Nanobody design against a Bacillota DUF2577 domain-containing protein

The starting design was a 114-residue nanobody (VHH), modelled against a patch of strands and loops on a DUF2577 domain-containing protein from Bacillota.

Target sequence: MSGISELAMLFKERDNKYYLGPQIGKVISPLPEIKIALGEKIILGKDHLIFASHILKDYEREFSLEGQIQLSQSNAGQTNSASVGDHGSHDHSLASLNINTQQKTTGKIKWIDSLKVEDEVLLIPTTNEQQYYVIDKVVRL

Starting nanobody: QVQLVETGGGLVQPGGSLRLSCTASGFTFSDYLTTWYRQAPGKQRELVAVITADDDQINYTDSVRGRFTISRDNTKNMVYLQMNSLKPEDTAVYYCNVQSYSSWGQGTQVTVSS

The predicted pose of the binder on its target:
């Protein structure tokens, strides 16, 4: 293939990709049978959608925590049952709990919500327009 | 002026049928994705059925799938909702709307009771 022909093909492919750009879709059916309306003529089903993981239910993120946590409720927790000397087995409700750590404490946070009907989402088409990335939920102000 | 008018509601027994119609002035339904919604007393408006501008794709909420049929007649510029096997929980005011239009019509009352 000549250099001019190869360059023309590259411009053609690049032009298609750049002109399609991001679009807004509306959720019309929730998971597991997700459907998203795109414009006036297209309803996308899950075979045509690729989701950012953070917008799905049960997405987990790891975190680390340094600093102080104060829990101030009438029942902040419960101690384990214990026996001490001639005192019987007992446990206690905690009125408050302060945790002060100088080292990292790690854990996971899980998302429990999911896309709902009428939510709007940012869509980005794949190169061949056969699929769309669902990037995030958006709102209009 | 753009206006949407819903008709065809009424009182019907469980298991009965109704056909709702949506007429429009100021635009052509064949250019727009059209949605039927319903709102029961004290509830939020919910999506019922969707038809795309070129009739290629249709979707229903799960509770009506297999019982309701959305369709469009481009020669009359009308959208329909055929409702079969009606249940008391289908009682609501029904609205049609298009994706790009923010005004609502008066709706049409559907009441399903014995």
């Amino acid at each position: 293939m000549s250099g001019i022909s190869e360059l023309a093909m590259l411009f053609k492919e690049r032009d298609n990709k750049y002109y399609l750009g991001p679009q807004i879709g509306k959720v019309i059916s929730p998971l597991p049978e997700i459907k998203i309306a795109l414009g006036e003529k297209i309803i996308l089903g899950k075979d045509h959608l690729i989701f950012a993981s953070h917008i799905l239910k049960d997405y987990e993120r790891e975190f680390s925590l340094e600093g102080q946590i104060q829990l101030s409720q009438s029942n902040a927790g419960q101690t384990n049952s214990a026996s001490v000397g001639d005192h019987g087995s007992h446990d206690h409700s905690l009125a408050s709990l302060n945790i002060n750590t100088q080292q990292k404490t790690t854990g996971k946070i899980k998302w429990i919500d999911s896309l709902k009907v009428e939510d709007e989402v940012l869509l980005i088409p794949t190169t061949n327009e056969q699929q769309y990335y669902v990037i995030d939920k958006v709102v209009r102000l | 002026q753009v206006q949407l008018v819903e008709t065809g509601g009424g009182l019907v027994q469980p298991g009965g049928s109704l056909r709702l119609s949506c007429t429009a002035s100021g635009f052509t339904f064949s250019d727009y994705l059209t949605t039927w919604y319903r709102q029961a007393p004290g509830k939020q408006r919910e999506l019922v059925a969707v038809i795309t501008a070129d009739d290629d794709q249709i979707n229903y909420t799960d509770s009506v799938r297999g019982r309701f049929t959305i369709s469009r007649d481009n020669t009359k510029n009308m959208v329909y909702l055929q409702m079969n096997s009606l249940k008391p929980e289908d009682t609501a005011v029904y609205y049609c709307n298009v994706q790009s239009y923010s005004s609502w019509g008066q709706g049409t009352q559907v009441t399903v009771s014995s």

Residues are numbered sequentially along each chain, without an antibody scheme. Binder Tyr32 and Leu33 (CDR1), Ala53 (CDR2) and Ser100 (CDR3) gathered around Glu40 in a target loop. Other CDR2 residues covered target Ile28, Lys35, Lys41 and Ile43, while framework Tyr37 and Leu47 reached target Glu118 and Val117, respectively. All structures and binding effects here were predicted by computation, and none was measured. Each round applied one or more swaps to the baseline, the best design up to then.

Round 1. Leu33Ile, in CDR1, made predicted affinity fall sharply. Leucine had rested against target Glu40 and hydrogen-bonded to it through the backbone, whereas the variant could not be placed reliably. Isoleucine is similarly hydrophobic but branches closer to the main chain, which suggested that shape mattered here.

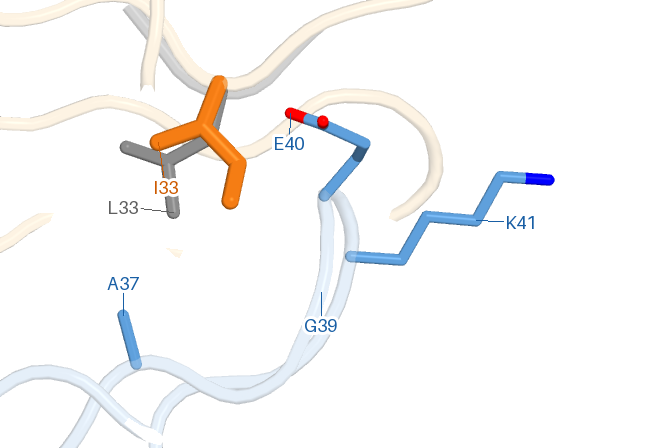
Leu33Ile laid onto the baseline pose, with the old side chain gray, the new one orange, and target Ala37, Gly39, Glu40 and Lys41 blue. The close-ups each come from a single predicted structure, whose polar contacts are dashed; some don't hold up in repeat predictions, and the text doesn't count them.

Round 2. Leu33Pro was far inferior by the score, and no dependable pose emerged. Proline lacks an amide hydrogen and restricts the main chain, so besides removing leucine's shape it may have disrupted the backbone hydrogen bond to target Glu40.

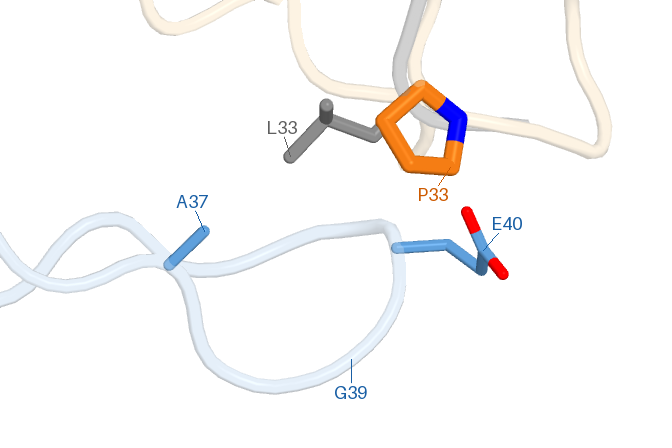
Leu33Pro on the baseline pose, beside target Ala37, Gly39 and Glu40.

Round 3. With Asn59Arg, in CDR2, predicted binding was greatly reduced. Asparagine had lain against Ile28 and Lys35 on the target's strands. The variant's position was uncertain, but a long, positive side chain may have been hard to fit beside that lysine.

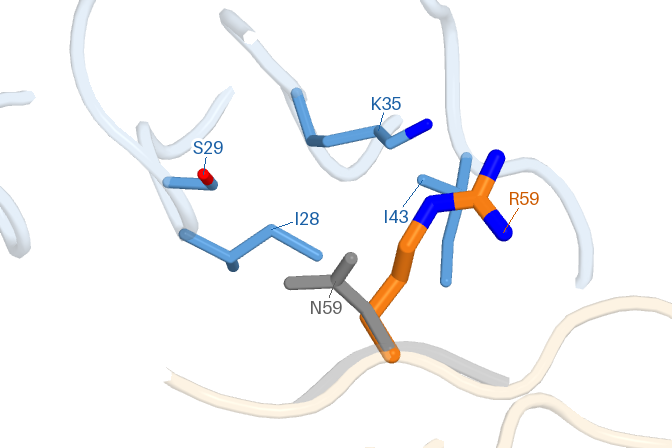
Asn59Arg on the baseline pose, near target Ile28, Ser29, Lys35 and Ile43.

Round 4. Ala53Tyr and Ile58Val, both in CDR2, were together predicted to be very harmful. Ala53 had sat against target Glu40, their backbones hydrogen-bonded, while Ile58 had only grazed target Ile43. A bulky ring could have crowded the close approach to Glu40, but the model gave no trustworthy arrangement and neither swap was tried alone.

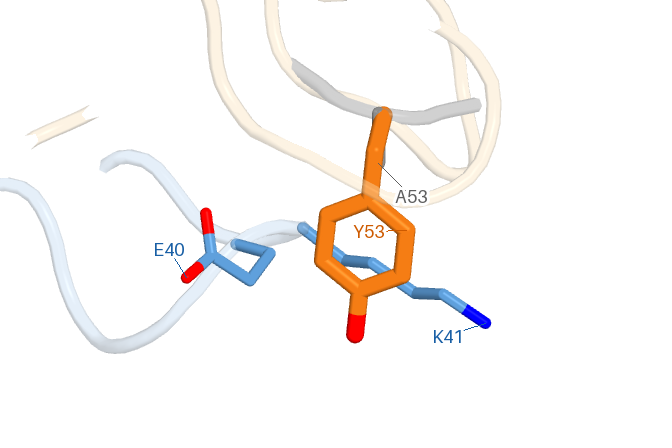
Ala53Tyr on the baseline pose, with target Glu40 and Lys41.

Round 5. Predicted affinity decreased steeply with Leu33Ser, and the binder found no settled position. Serine can still form backbone hydrogen bonds, so the loss of leucine's nonpolar bulk against target Glu40 was a plausible cause.

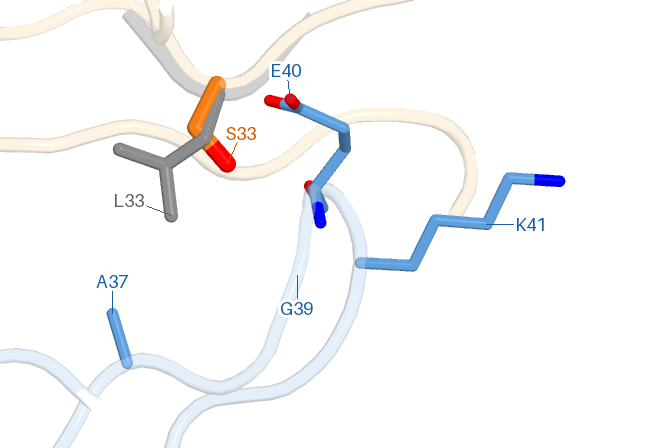
Leu33Ser on the baseline pose, near target Ala37, Gly39, Glu40 and Lys41.

Round 6. The CDR1 pair Tyr32Ser and Leu33Arg was inferior by the score. Both original residues had leaned on target Glu40. Arginine might in principle pair with that glutamate, but no convincing pose supported this, and its effect could not be separated from the loss of the tyrosine ring.

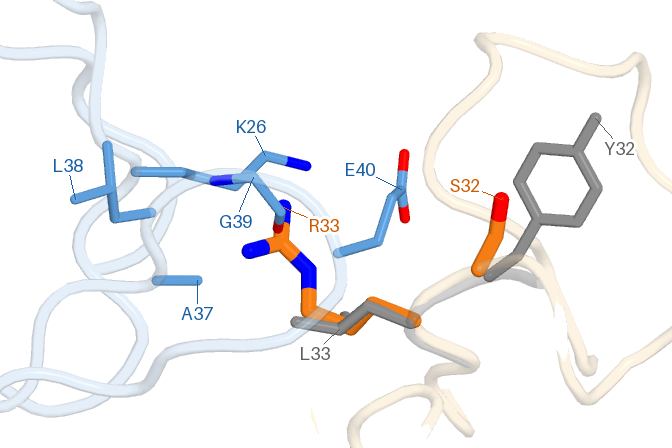
Tyr32Ser and Leu33Arg on the baseline pose, with target Lys26 and Ala37 through Glu40.

Round 7. Combining Asp54Thr with Asn59Arg in CDR2 made predicted affinity fall a long way, leaving the docking uncertain. The swaps removed an acidic neighbour of target Lys41 and again put arginine at a position that had touched target Lys35. Given round 3, the arginine alone could have accounted for the loss.

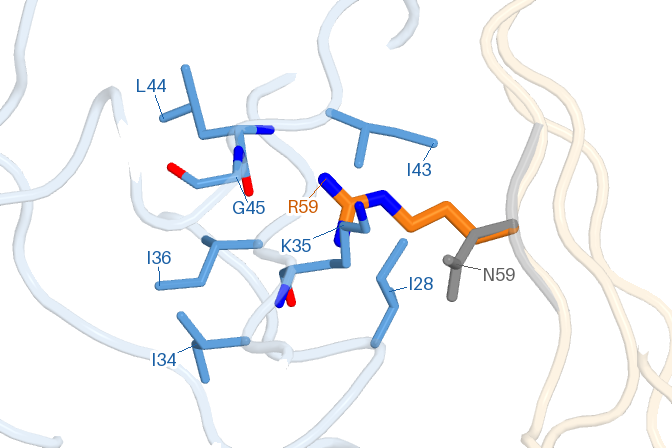
Asn59Arg on the baseline pose, among target residues including Ile28, Lys35 and Ile43.

Round 8. Val50Trp with Gln57Phe, in CDR2, strongly reduced predicted binding. Val50 had touched target Ile28, and Gln57 had lain along target Ile43 and hydrogen-bonded to its backbone. The new contacts were unresolved. Tryptophan may have been too large, and a phenylalanine side chain cannot supply that hydrogen bond.

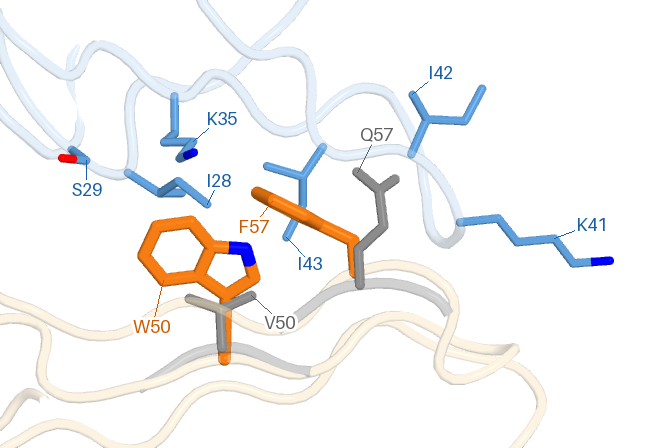
Val50Trp and Gln57Phe on the baseline pose, with target residues including Ile28, Lys35 and Ile43.

Round 9. Leu33Lys was predicted to be very harmful and yielded no credible complex, despite offering a charge opposite to that of target Glu40. As with the earlier replacements, the likeliest reading was that this position depended on leucine's particular fit.

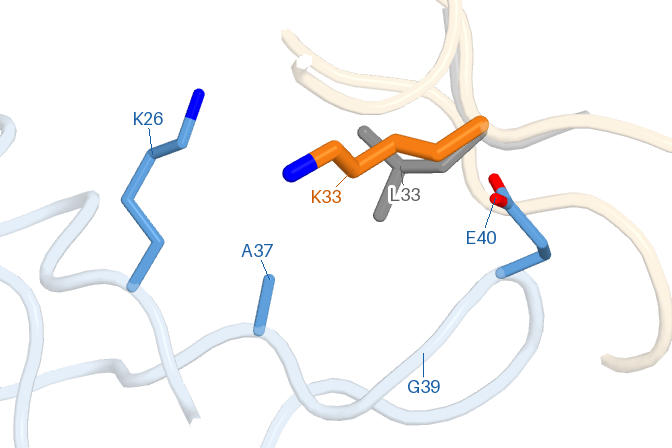
Leu33Lys on the baseline pose, near target Lys26, Ala37, Gly39 and Glu40.

Round 10. Leu33Asn with Ala53Glu was far inferior by the score. Both positions had held target Glu40 through close contact and backbone hydrogen bonding, and the variant could not be positioned with confidence. Losing leucine, adding a negative charge beside Glu40, or both may have been responsible.

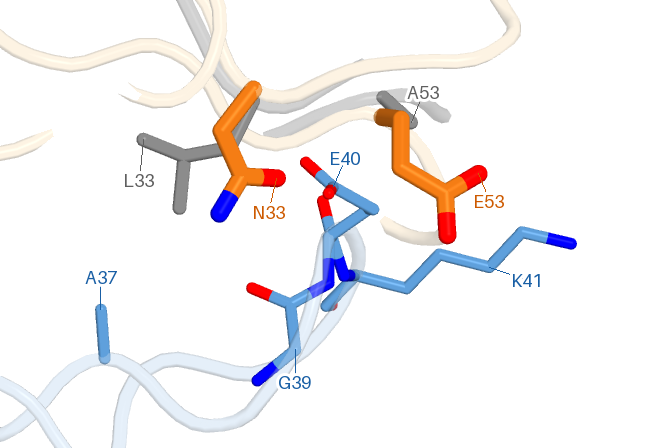
Leu33Asn and Ala53Glu on the baseline pose, beside target Ala37, Gly39, Glu40 and Lys41.

Round 11. After Thr52Gln and Gln57Ile in CDR2, predicted affinity decreased greatly. Thr52 had nestled against target Lys41 and Ile43. With no reliable pose to inspect, the possible causes included crowding by the longer glutamine and loss of Gln57's hydrogen bond to the target backbone.

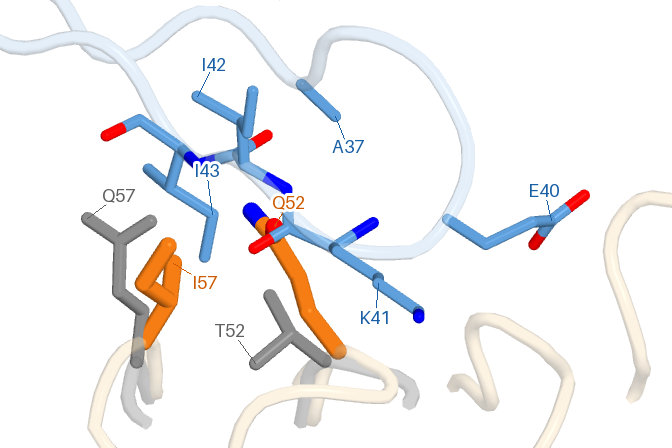
Thr52Gln and Gln57Ile on the baseline pose, with target Ala37 and Glu40 through Ile43.

Round 12. With Phe29Leu and Tyr32His in CDR1, predicted affinity rose. Tyrosine had simply rested on target Glu40, while histidine kept that contact and added a hydrogen bond, a natural role for a ring whose NH can donate to a carboxylate. Position 29 had no consistent target contact before or after. The new bond was a plausible explanation, although an indirect effect of Leu29 on the loop could not be excluded. Both swaps entered the baseline.

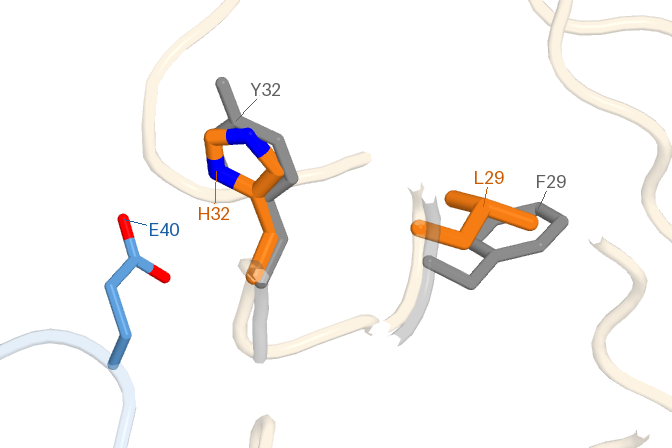
Tyr32His and Phe29Leu, shown with target Glu40.

Round 13. Asp54Thr, now on its own, reduced predicted binding and was not kept. Aspartate in this baseline only brushed target Lys41, as did threonine, so the contacts did not explain the result. Loss of longer-range attraction to the lysine was one possibility.

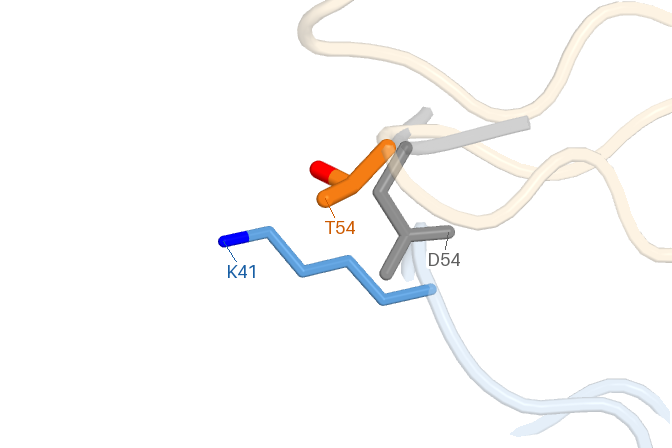
Asp54Thr, shown with target Lys41.

Round 14. Gln99Pro, in CDR3, improved predicted binding. Glutamine had made only glancing contact with target Gly39 and Glu40. Proline lay against target Ile28 and hydrogen-bonded through its backbone to target Lys26, and the pose shifted. Binder Tyr37 left target Glu118 to touch Val117 and hydrogen-bond to the Ile28 backbone, while binder Leu47 traded target Val117 for Ser29. Proline's rigid, nonpolar ring probably suited Ile28, though the gain could also have come from the wider rearrangement. The swap joined the baseline.

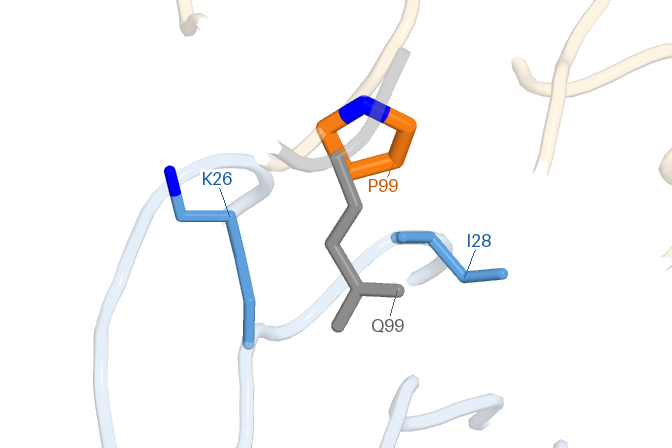
Gln99Pro with target Lys26 and Ile28, the earlier binder laid onto the variant's pose.

Round 15. Val50Tyr in CDR2 and Ser100Thr in CDR3 left predicted binding essentially unchanged. Tyrosine kept valine's contact with target Ile43 but met Lys35 in place of Ile28, and threonine preserved the hydrogen bond to target Glu40. Binder Leu33 and Trp104 gained contact with target Ile43 and Val117, respectively. In exchange, binder Asn59 left target Lys35, and binder Gln57 and Thr61 lost their hydrogen bonds to the target's Ile43 backbone and Glu33. Gains and losses seemed to cancel, and the baseline stayed as it was.

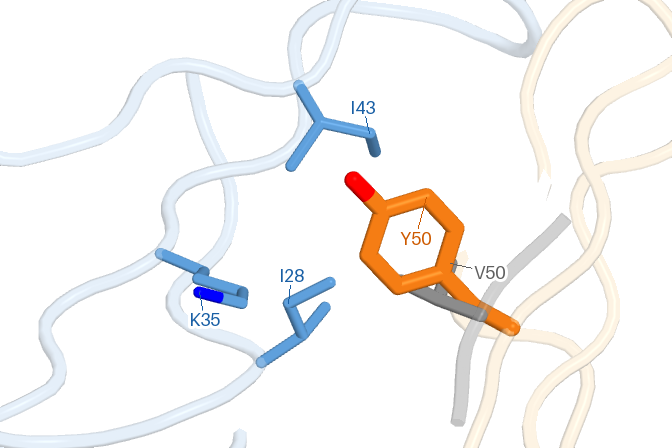
Val50Tyr, shown with target Ile28, Lys35 and Ile43.

The best design came from round 14 and carried Phe29Leu, Tyr32His and Gln99Pro. It was far superior to the start by the score, and its interface was predicted with moderate confidence.

Final nanobody: QVQLVETGGGLVQPGGSLRLSCTASGFTLSDHLTTWYRQAPGKQRELVAVITADDDQINYTDSVRGRFTISRDNTKNMVYLQMNSLKPEDTAVYYCNVPSYSSWGQGTQVTVSS

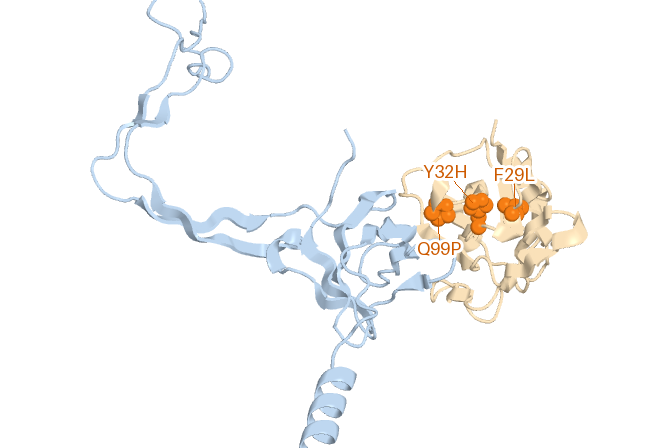
The final complex, with the target pale blue, the binder pale orange and the side chains that differ from the start as orange spheres.

The predictions favored a binder that fitted closely around target Glu40, with leucine at 33, a small alanine at 53, and hydrogen-bonding side chains at 32 (histidine, tested only alongside Leu29) and 100 (serine, with threonine keeping the bond). Over target Ile28 and Ile43, the favored design placed nonpolar Leu47, Val50 and Pro99, along with compact Thr52 and a Gln57 able to bond to the target backbone. Polar residues completed the modelled site: binder Asp54 and Asn59 met target Lys41 and Lys35, binder Thr61 and the Asp62 backbone bonded to target Glu33 despite the aspartate's like charge, and binder Ser102 and Trp104 bonded to target Glu118, with Ser102 also reaching Lys26.

The predictions argued against replacing Leu33, even with its isomer or a positive charge, and against arginine at 59 or threonine at 54. Larger residues at 52 and 53, tryptophan at 50 and hydrophobic replacements for Gln57 were also disfavored, though only on the evidence of paired swaps.